Fitting a nanobody to a gene transfer agent family protein

The chemical problem at this site on a gene transfer agent family protein from Hyphomicrobiales was how to cover a mixed surface. Its helices presented aromatic, aliphatic and very small side chains alongside charged ones, and its loops added prolines and acids. Burying nonpolar groups generally pays, while taking water away from a charge is costly unless the binder supplies a partner.

The target sequence, possibly one domain of the protein: MSGSAKTPPLEWADGTYEFALRWGELSELQDACDAGPFVILARLASNQWRVEDIASTIRLGLIGGGTEPSKALKLVKTYVEGRPPAENVSLARGILETSIMGAPQDQPGEAPAPEAESD

The starting nanobody: QLQLVESGGGLVQAGGSMRLSCAASGSLSNYLVGWHRQAPGKQRELVAAIGNGLIYYDDSVKGRFTISRDNTKNTVYLQMNSLKVEDTAVYYCARFGGVFRGGEDYWGQGTQVTVSS

Modelled complex:
């Protein structure tokens, strides 16, 4: 099976799509955005995104989710680049969250995360 | 509703140190938490972030600032060393929910940090 967690099927643009960022998509994303995936996620979450953070995350997410690359590019040109960028910030953020933060293995607030954050 | 309260700000001499705290009324476990700052006349900028063992620092603070989290106290800290006048800003913490988990984003009210030369 493919590696990274996929989003559930989401109604977006003109249809229903799954999104995933596998290792190859993550590598390409960090090159396109000149930042690691966690930095891109932090920028999206903080409303300090660049337009490429939105467009490349969705395009590569479509590809990792099974959409053919030429169709993914066409969808992004029409429904991301042809629209106000803010409309797709939440989608881009959610794709990255699913890929690099994962789904919670426990219910929210139930178990403490491992202590690993102090330097 | 989750509440975030920043504290620890104030006036400090350049070269000094200060520790900011962000106390949450609920869990910060498994969430992305960020420290941001906004200087007069400038846009708010991300300073540092922490989530599930991942840590980020902006280049302007790397090596001087340390973000950490105490999940038992629902608190995230920002240790600021070797402070410069350009670090003067209001500092905000935020906990970011999960888009597909129905979580909301929460921001604190901010704490003022003033670095005098």
């Amino acid at each position: 099976m493919s590696g990274s967690a996929k989003t559930p099927p989401l109604e977006w643009a003109d249809g229903t799509y799954e999104f995933a960022l596998r290792w190859g998509e993550l590598s390409e994303l960090q090159d396109a955005c000149d930042a690691g995936p966690f930095v891109i996620l932090a920028r999206l979450a903080s409303n300090q995104w660049r337009v490429e953070d939105i467009a490349s995350t969705i395009r590569l997410g479509l590809i990792g989710g099974g959409t053919e690359p030429s169709k993914a590019l066409k969808l992004v040109k029409t429904y991301v680049e042809g629209r106000p960028p803010a409309e797709n910030v939440s989608l881009a953020r959610g794709i990255l969250e699913t890929s690099i933060m994962g789904a919670p293995q426990d219910q929210p607030g139930e178990a403490p995360a491992p202590e690993a954050e102090s330097d | 509703q989750l509440q975030l309260v920043e504290s620890g700000g104030g006036l400090v001499q350049a070269g000094g140190s200060m520790r900011l705290s962000c106390a949450a009324s609920g869990s910060l476990s498994n969430y992305l938490v960020g420290w941001h700052r906004q200087a007069p006349g400038k846009q708010r900028e991300l300073v540092a972030a922490i989530g599930n063992g991942l840590i980020y620092y902006d280049d302007s603070v790397k090596g001087r600032f340390t973000i950490s989290r105490d999940n038992t106290k629902n608190t995230v800290y920002l240790q600021m060393n070797s402070l410069k006048v350009e670090d003067t800003a209001v500092y905000y913490c935020a906990r970011f929910g999960g888009v597909f988990r129905g979580g909301e984003d929460y921001w604190g009210q901010g704490t003022q940090v003033t670095v005098s030369s």

All structures and binding effects here were computed, so experiments might show something different. Residues were numbered sequentially along each chain rather than by an antibody scheme. Each design changed the incumbent, the best binder up to that point, and was compared with it.

When Gly97→Tyr was introduced in CDR3, the predicted verdict for binding was severe impairment. The binder's Gly97 had made a backbone hydrogen bond to target Arg93, and with tyrosine there the nanobody could not be placed reliably. A large ring may not have fitted where the main chain ran so close to the target. The starting design remained the incumbent.

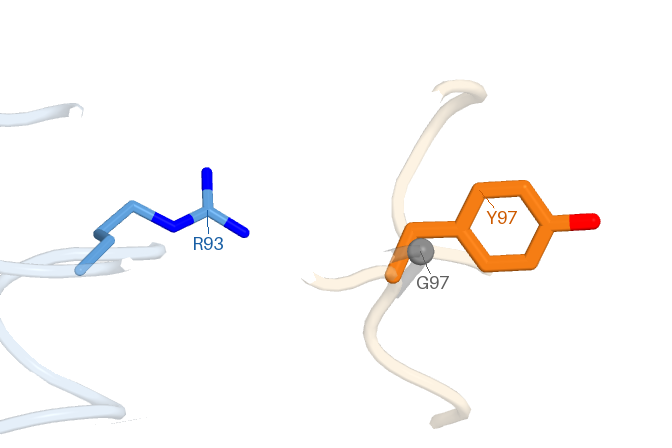
Gly97→Tyr beside target Arg93, with the old side chain in gray, the new one in orange and the target in blue. The close-ups each come from a single predicted structure, whose polar contacts are dashed; the text goes by what most predictions agree on, which may be fewer bonds.

Tyr57→Arg/Val99→Asn was expected to weaken the complex greatly and was dropped. Tyr57 in CDR2 had no steady contact, but Val99 in CDR3 had rested against target Ser90, Arg93 and Gly94, with a backbone hydrogen bond to target Glu97. No trustworthy arrangement emerged for the variant. A polar amide replacing that well-seated valine was the likelier cause, though the changes were not separated.

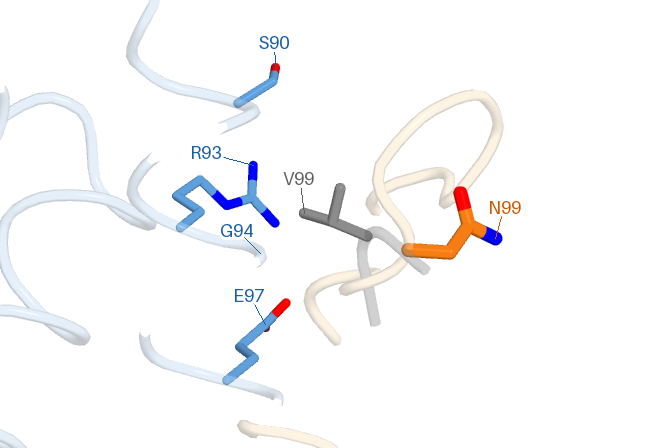
Val99→Asn with target Ser90, Arg93, Gly94 and Glu97.

For Phe96→Thr/Val99→Tyr, the computed verdict was a large loss, and the pair was discarded. In CDR3, Phe96 had covered target Ala45, while Val99 had lain along the helix around target Gly94. The binding mode now became uncertain. Threonine might have left a gap and tyrosine might have crowded the helix, but neither could be blamed individually.

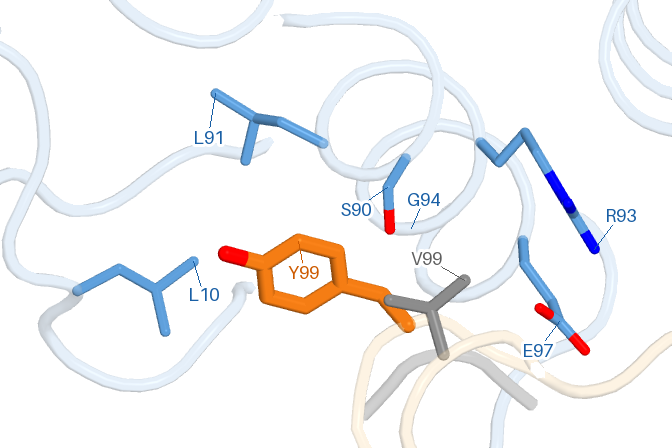
Val99→Tyr among target Leu10, Ser90, Leu91, Arg93, Gly94 and Glu97.

In predicted binding, the Ser29→Pro variant was essentially unchanged. Neither residue at this CDR1 position held a steady contact with the target, so the backbone restriction imposed by proline apparently mattered little, although the nanobody shifted. Serine stayed.

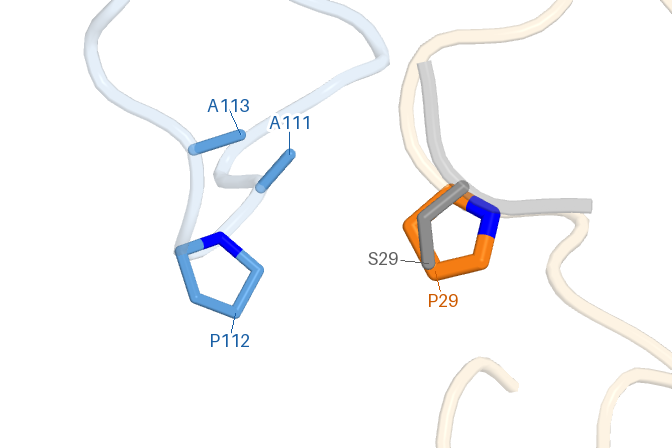
Ser29→Pro with target Ala111, Pro112 and Ala113.

As for Gly97→Asn, it left modelled affinity about as it was and was not adopted. The backbone hydrogen bond to target Arg93 gave way to a glancing touch, but the binder moved and its Phe96 came against that arginine, perhaps compensating. Glycine was thus not essential, which suggested that tyrosine's trouble had been its bulk.

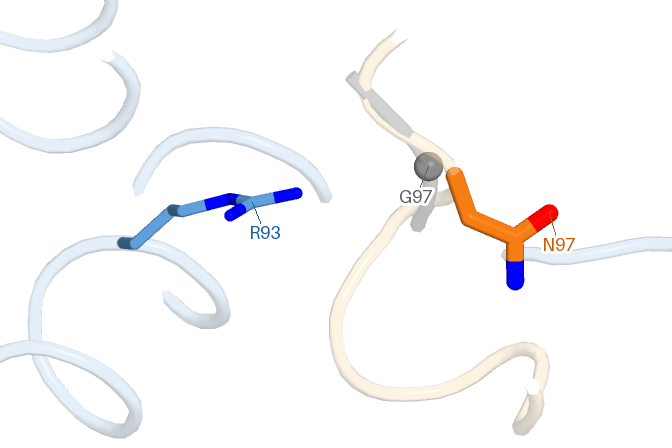
Gly97→Asn beside target Arg93.

With Arg101→His/Asp105→Glu introduced in CDR3, the predicted verdict was no real change, and the incumbent stood. Histidine leaned on target Ala103 where arginine had leaned on target Pro104, and glutamate, a longer carrier of the same charge, preserved the salt bridge to target Arg93. As the binder resettled, its Leu32 reached target Met101 and its Tyr56 reached target Ala42, while its His36 lost a hydrogen bond to target Ser46. These differences may have cancelled out.

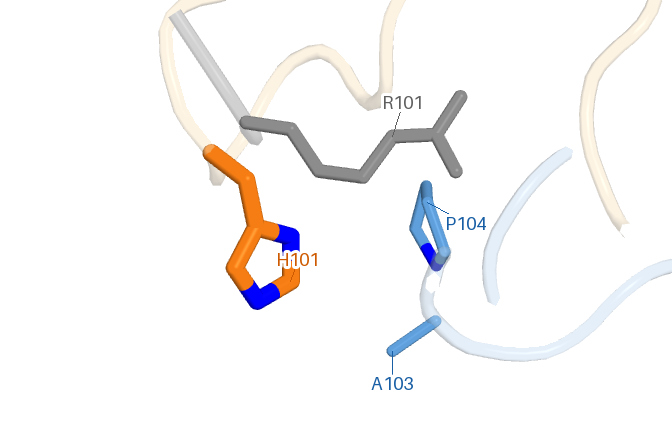
Arg101→His with target Ala103 and Pro104.

Ala49→Phe/Phe96→Met was expected to weaken the complex and was set aside. Ala49 in CDR2 had sat against target Phe38, and Phe96 in CDR3 against target Ala45, but the variant had no dependable placement. A ring in a space that suited a methyl group could have clashed, or flexible methionine could have been a poor substitute for a flat aromatic face.

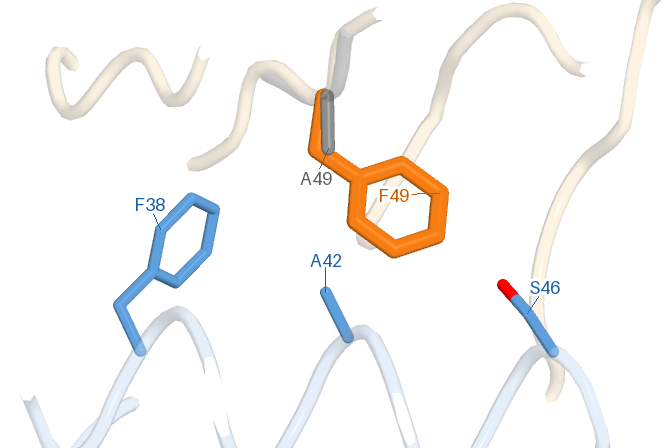
Ala49→Phe laid onto the earlier design's pose, with target Phe38, Ala42 and Ser46.

The computed verdict on Leu54→Lys/Arg101→Leu was neutral, so neither change was kept. Despite some repositioning, binder residue 54 in CDR2 still lay against target Phe38, and binder residue 101 against target Pro104. Lysine and arginine both have hydrocarbon stems, which plausibly made them interchangeable with leucine in these contacts.

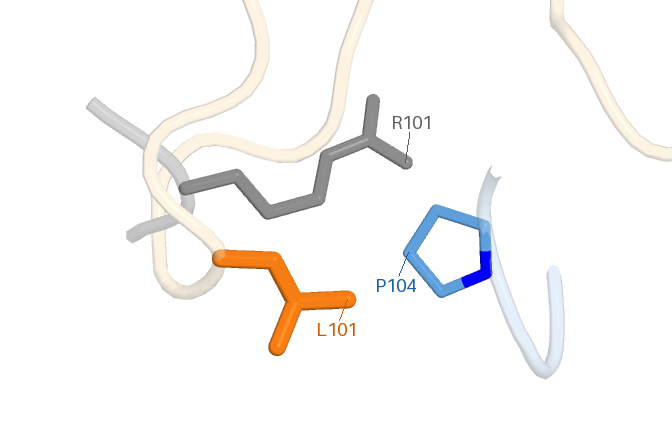
Arg101→Leu beside target Pro104.

Binding-wise, the Phe96→His variant was predicted to be badly impaired, and it was rejected. The binder's phenyl ring had covered target Ala45, and with a smaller, more polar imidazole no convincing complex was found. This single change showed that the position was sensitive in its own right. A need for a broad nonpolar ring would also fit the earlier losses involving threonine and methionine.

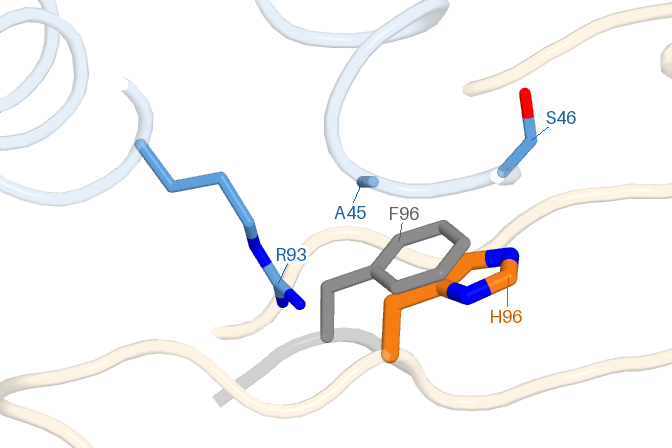
Phe96→His with target Ala45, Ser46 and Arg93.

As for Tyr56→Thr/Glu104→Lys, it improved predicted affinity and became the incumbent. Tyr56 in CDR2 had touched target Phe38 and Val39, whereas threonine touched only Phe38. The nanobody shifted, and its Phe100 gained contact with target Leu91 and Ile95. Binder residue 104 in CDR3 had no steady partner before or after. The smaller threonine may have let the binder settle better, or the charge reversal may have suited a target that was acidic overall, but neither change was tested alone.

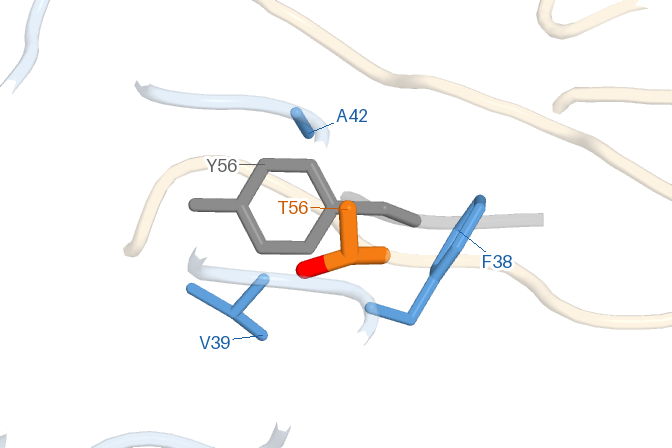
Tyr56→Thr with target Phe38, Val39 and Ala42.

When Gly51→Leu/Gly53→Asp was added in CDR2, the predicted verdict was improvement, and both changes were carried forward. Gly51 had only grazed target Phe38 and Met101, while leucine nestled against both. Binder residue 53 stayed without a steady contact. The accompanying movement separated binder Leu32 from target Leu41, binder Asn52 from target Met101, and binder Phe100 from target Leu91. Filling the nonpolar space beside Phe38 and Met101 probably outweighed those losses, although the aspartate could have contributed.

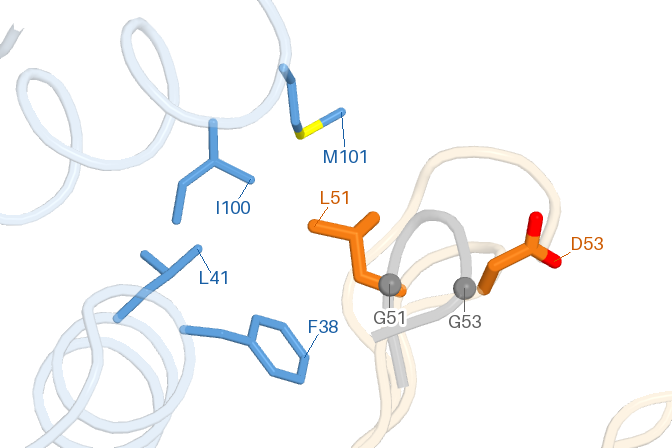
Gly51→Leu/Gly53→Asp with target Phe38, Leu41, Ile100 and Met101.

Leu32→Ile/Arg101→Phe was expected to weaken the complex relative to this new incumbent and went no further. In CDR1, isoleucine kept leucine's contact with target Phe38 and added target Leu41. In CDR3, phenylalanine kept arginine's contact with target Pro104 and added target Met101 and Gln107. The contacts grew, so they did not explain the loss.

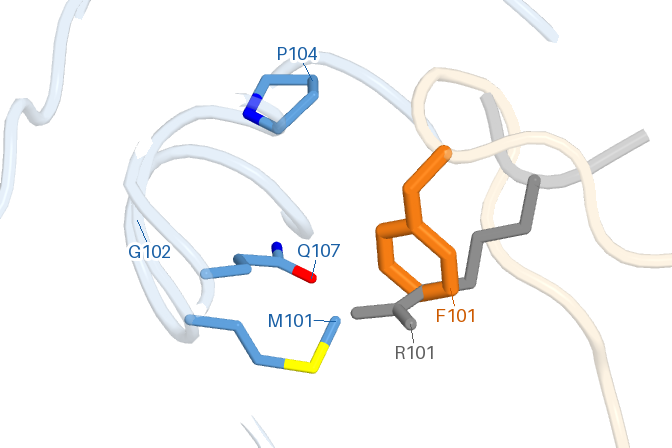
Arg101→Phe with target Met101, Gly102, Pro104 and Gln107.

For Leu51→Arg/Leu54→Gln, the computed verdict was a loss, and both CDR2 leucines were retained. Arginine still met target Phe38 and Met101, and glutamine still met target Phe38, in a shifted complex. The partners were the same, but the side chains covering them were now charged or polar. The cost of dehydrating those groups against a greasy patch was a reasonable explanation, with each change's share unknown.

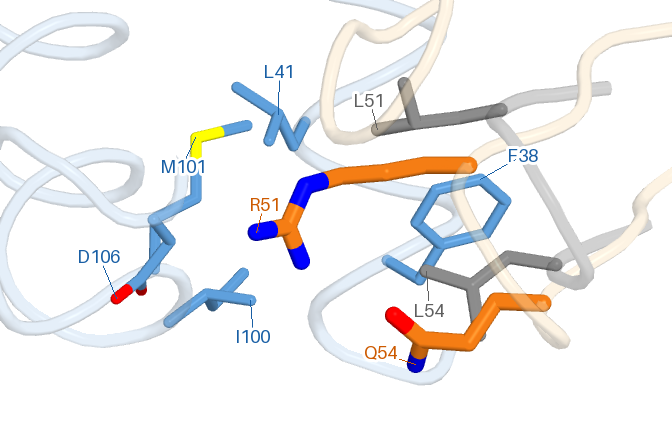
Leu51→Arg/Leu54→Gln with target Phe38, Leu41, Ile100, Met101 and Asp106.

In modelled binding, the Ile50→Ser/Leu51→Tyr variant was about unchanged, and the incumbent stayed. Binder residue 50 only brushed target Phe38 in either form, while tyrosine took over leucine's contacts with target Phe38 and Met101. Binder Gly97 lost its backbone hydrogen bond to target Arg93. An aromatic ring seemed able to cover this patch too, at least with serine next to it.

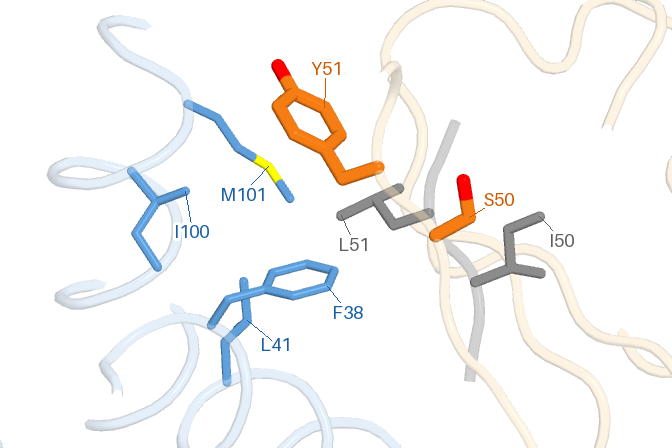
Ile50→Ser/Leu51→Tyr with target Phe38, Leu41, Ile100 and Met101.

Leu54→Tyr, for its part, weakened predicted affinity and was not kept. Both side chains rested on target Phe38, so the contacts offered no clear reason. Since flexible lysine had been tolerated at this CDR2 position in an earlier pair, the rigid ring may have been the wrong shape.

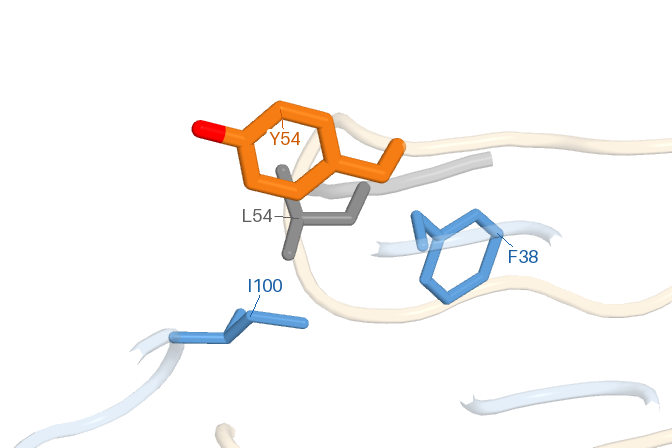
Leu54→Tyr with target Phe38 and Ile100.

With Gly98→Arg introduced in CDR3, the predicted verdict was improvement, making this design the incumbent. Glycine had only skimmed target Arg93 and Glu97. Arginine stretched along target Glu97, Met101 and Pro104, formed a salt bridge with that glutamate, and hydrogen-bonded to the backbone of target Gly102. The binder also adjusted so that its Val99 pressed against target Glu97. Arginine probably suited the spot because its stem could cover nonpolar surface while its charged tip found both an acid and a carbonyl.

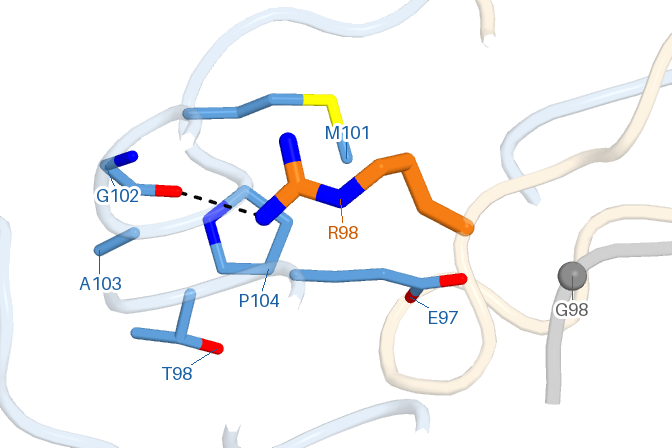
Gly98→Arg with target Glu97, Thr98, Met101, Gly102, Ala103 and Pro104.

The best design overall carried Gly51→Leu/Gly53→Asp/Tyr56→Thr/Gly98→Arg/Glu104→Lys. It was predicted to bind far better than the starting nanobody, with a confidently modelled interface.

Its sequence: QLQLVESGGGLVQAGGSMRLSCAASGSLSNYLVGWHRQAPGKQRELVAAILNDLITYDDSVKGRFTISRDNTKNTVYLQMNSLKVEDTAVYYCARFGRVFRGGKDYWGQGTQVTVSS

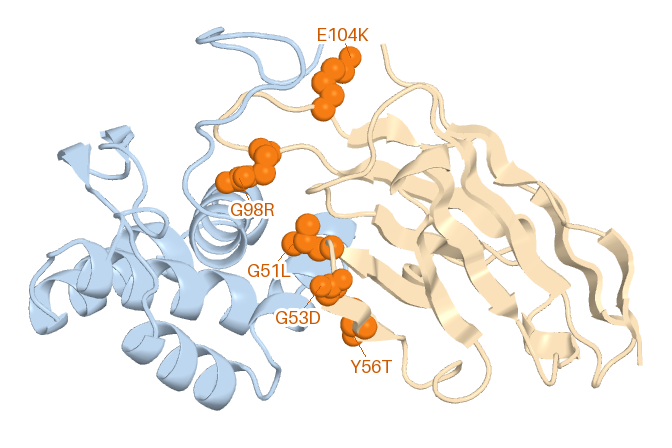
The whole final complex, with the target in pale blue, the binder in pale orange and the side chains that differ from the start as orange spheres.

Taken together, the predictions favored a binder that surrounded target Phe38 with moderately sized, mostly nonpolar side chains: Leu32, Leu51, Leu54 and Thr56. Binder position 51 also reached target Met101, and either leucine or tyrosine served there. Leu51 and Thr56 arrived with Asp53 and Lys104 respectively, so their individual value remained an inference. The framework took part as well, with binder His36 hydrogen-bonding to target Ser46 and binder Leu46 engaging target Ala42 and Gln48, though neither was varied.

In CDR3, the predictions favored phenylalanine at 96 over target Ala45, a small residue at 97, and arginine at 98 to pair with target Glu97. Compact Val99 and aromatic Phe100 covered the helix around target Gly94, and an acid at binder position 105, either aspartate or glutamate, paired with target Arg93.

The changes to avoid on their own evidence were histidine at binder position 96 and tyrosine at 54 or 97. Paired changes also cautioned against replacing Val99, enlarging Ala49, making 51 and 54 polar together, or combining Ile32 with Phe101. Touching more of the target did not by itself improve predicted binding, which appeared to depend on side chains matching the surface beneath them in both size and polarity.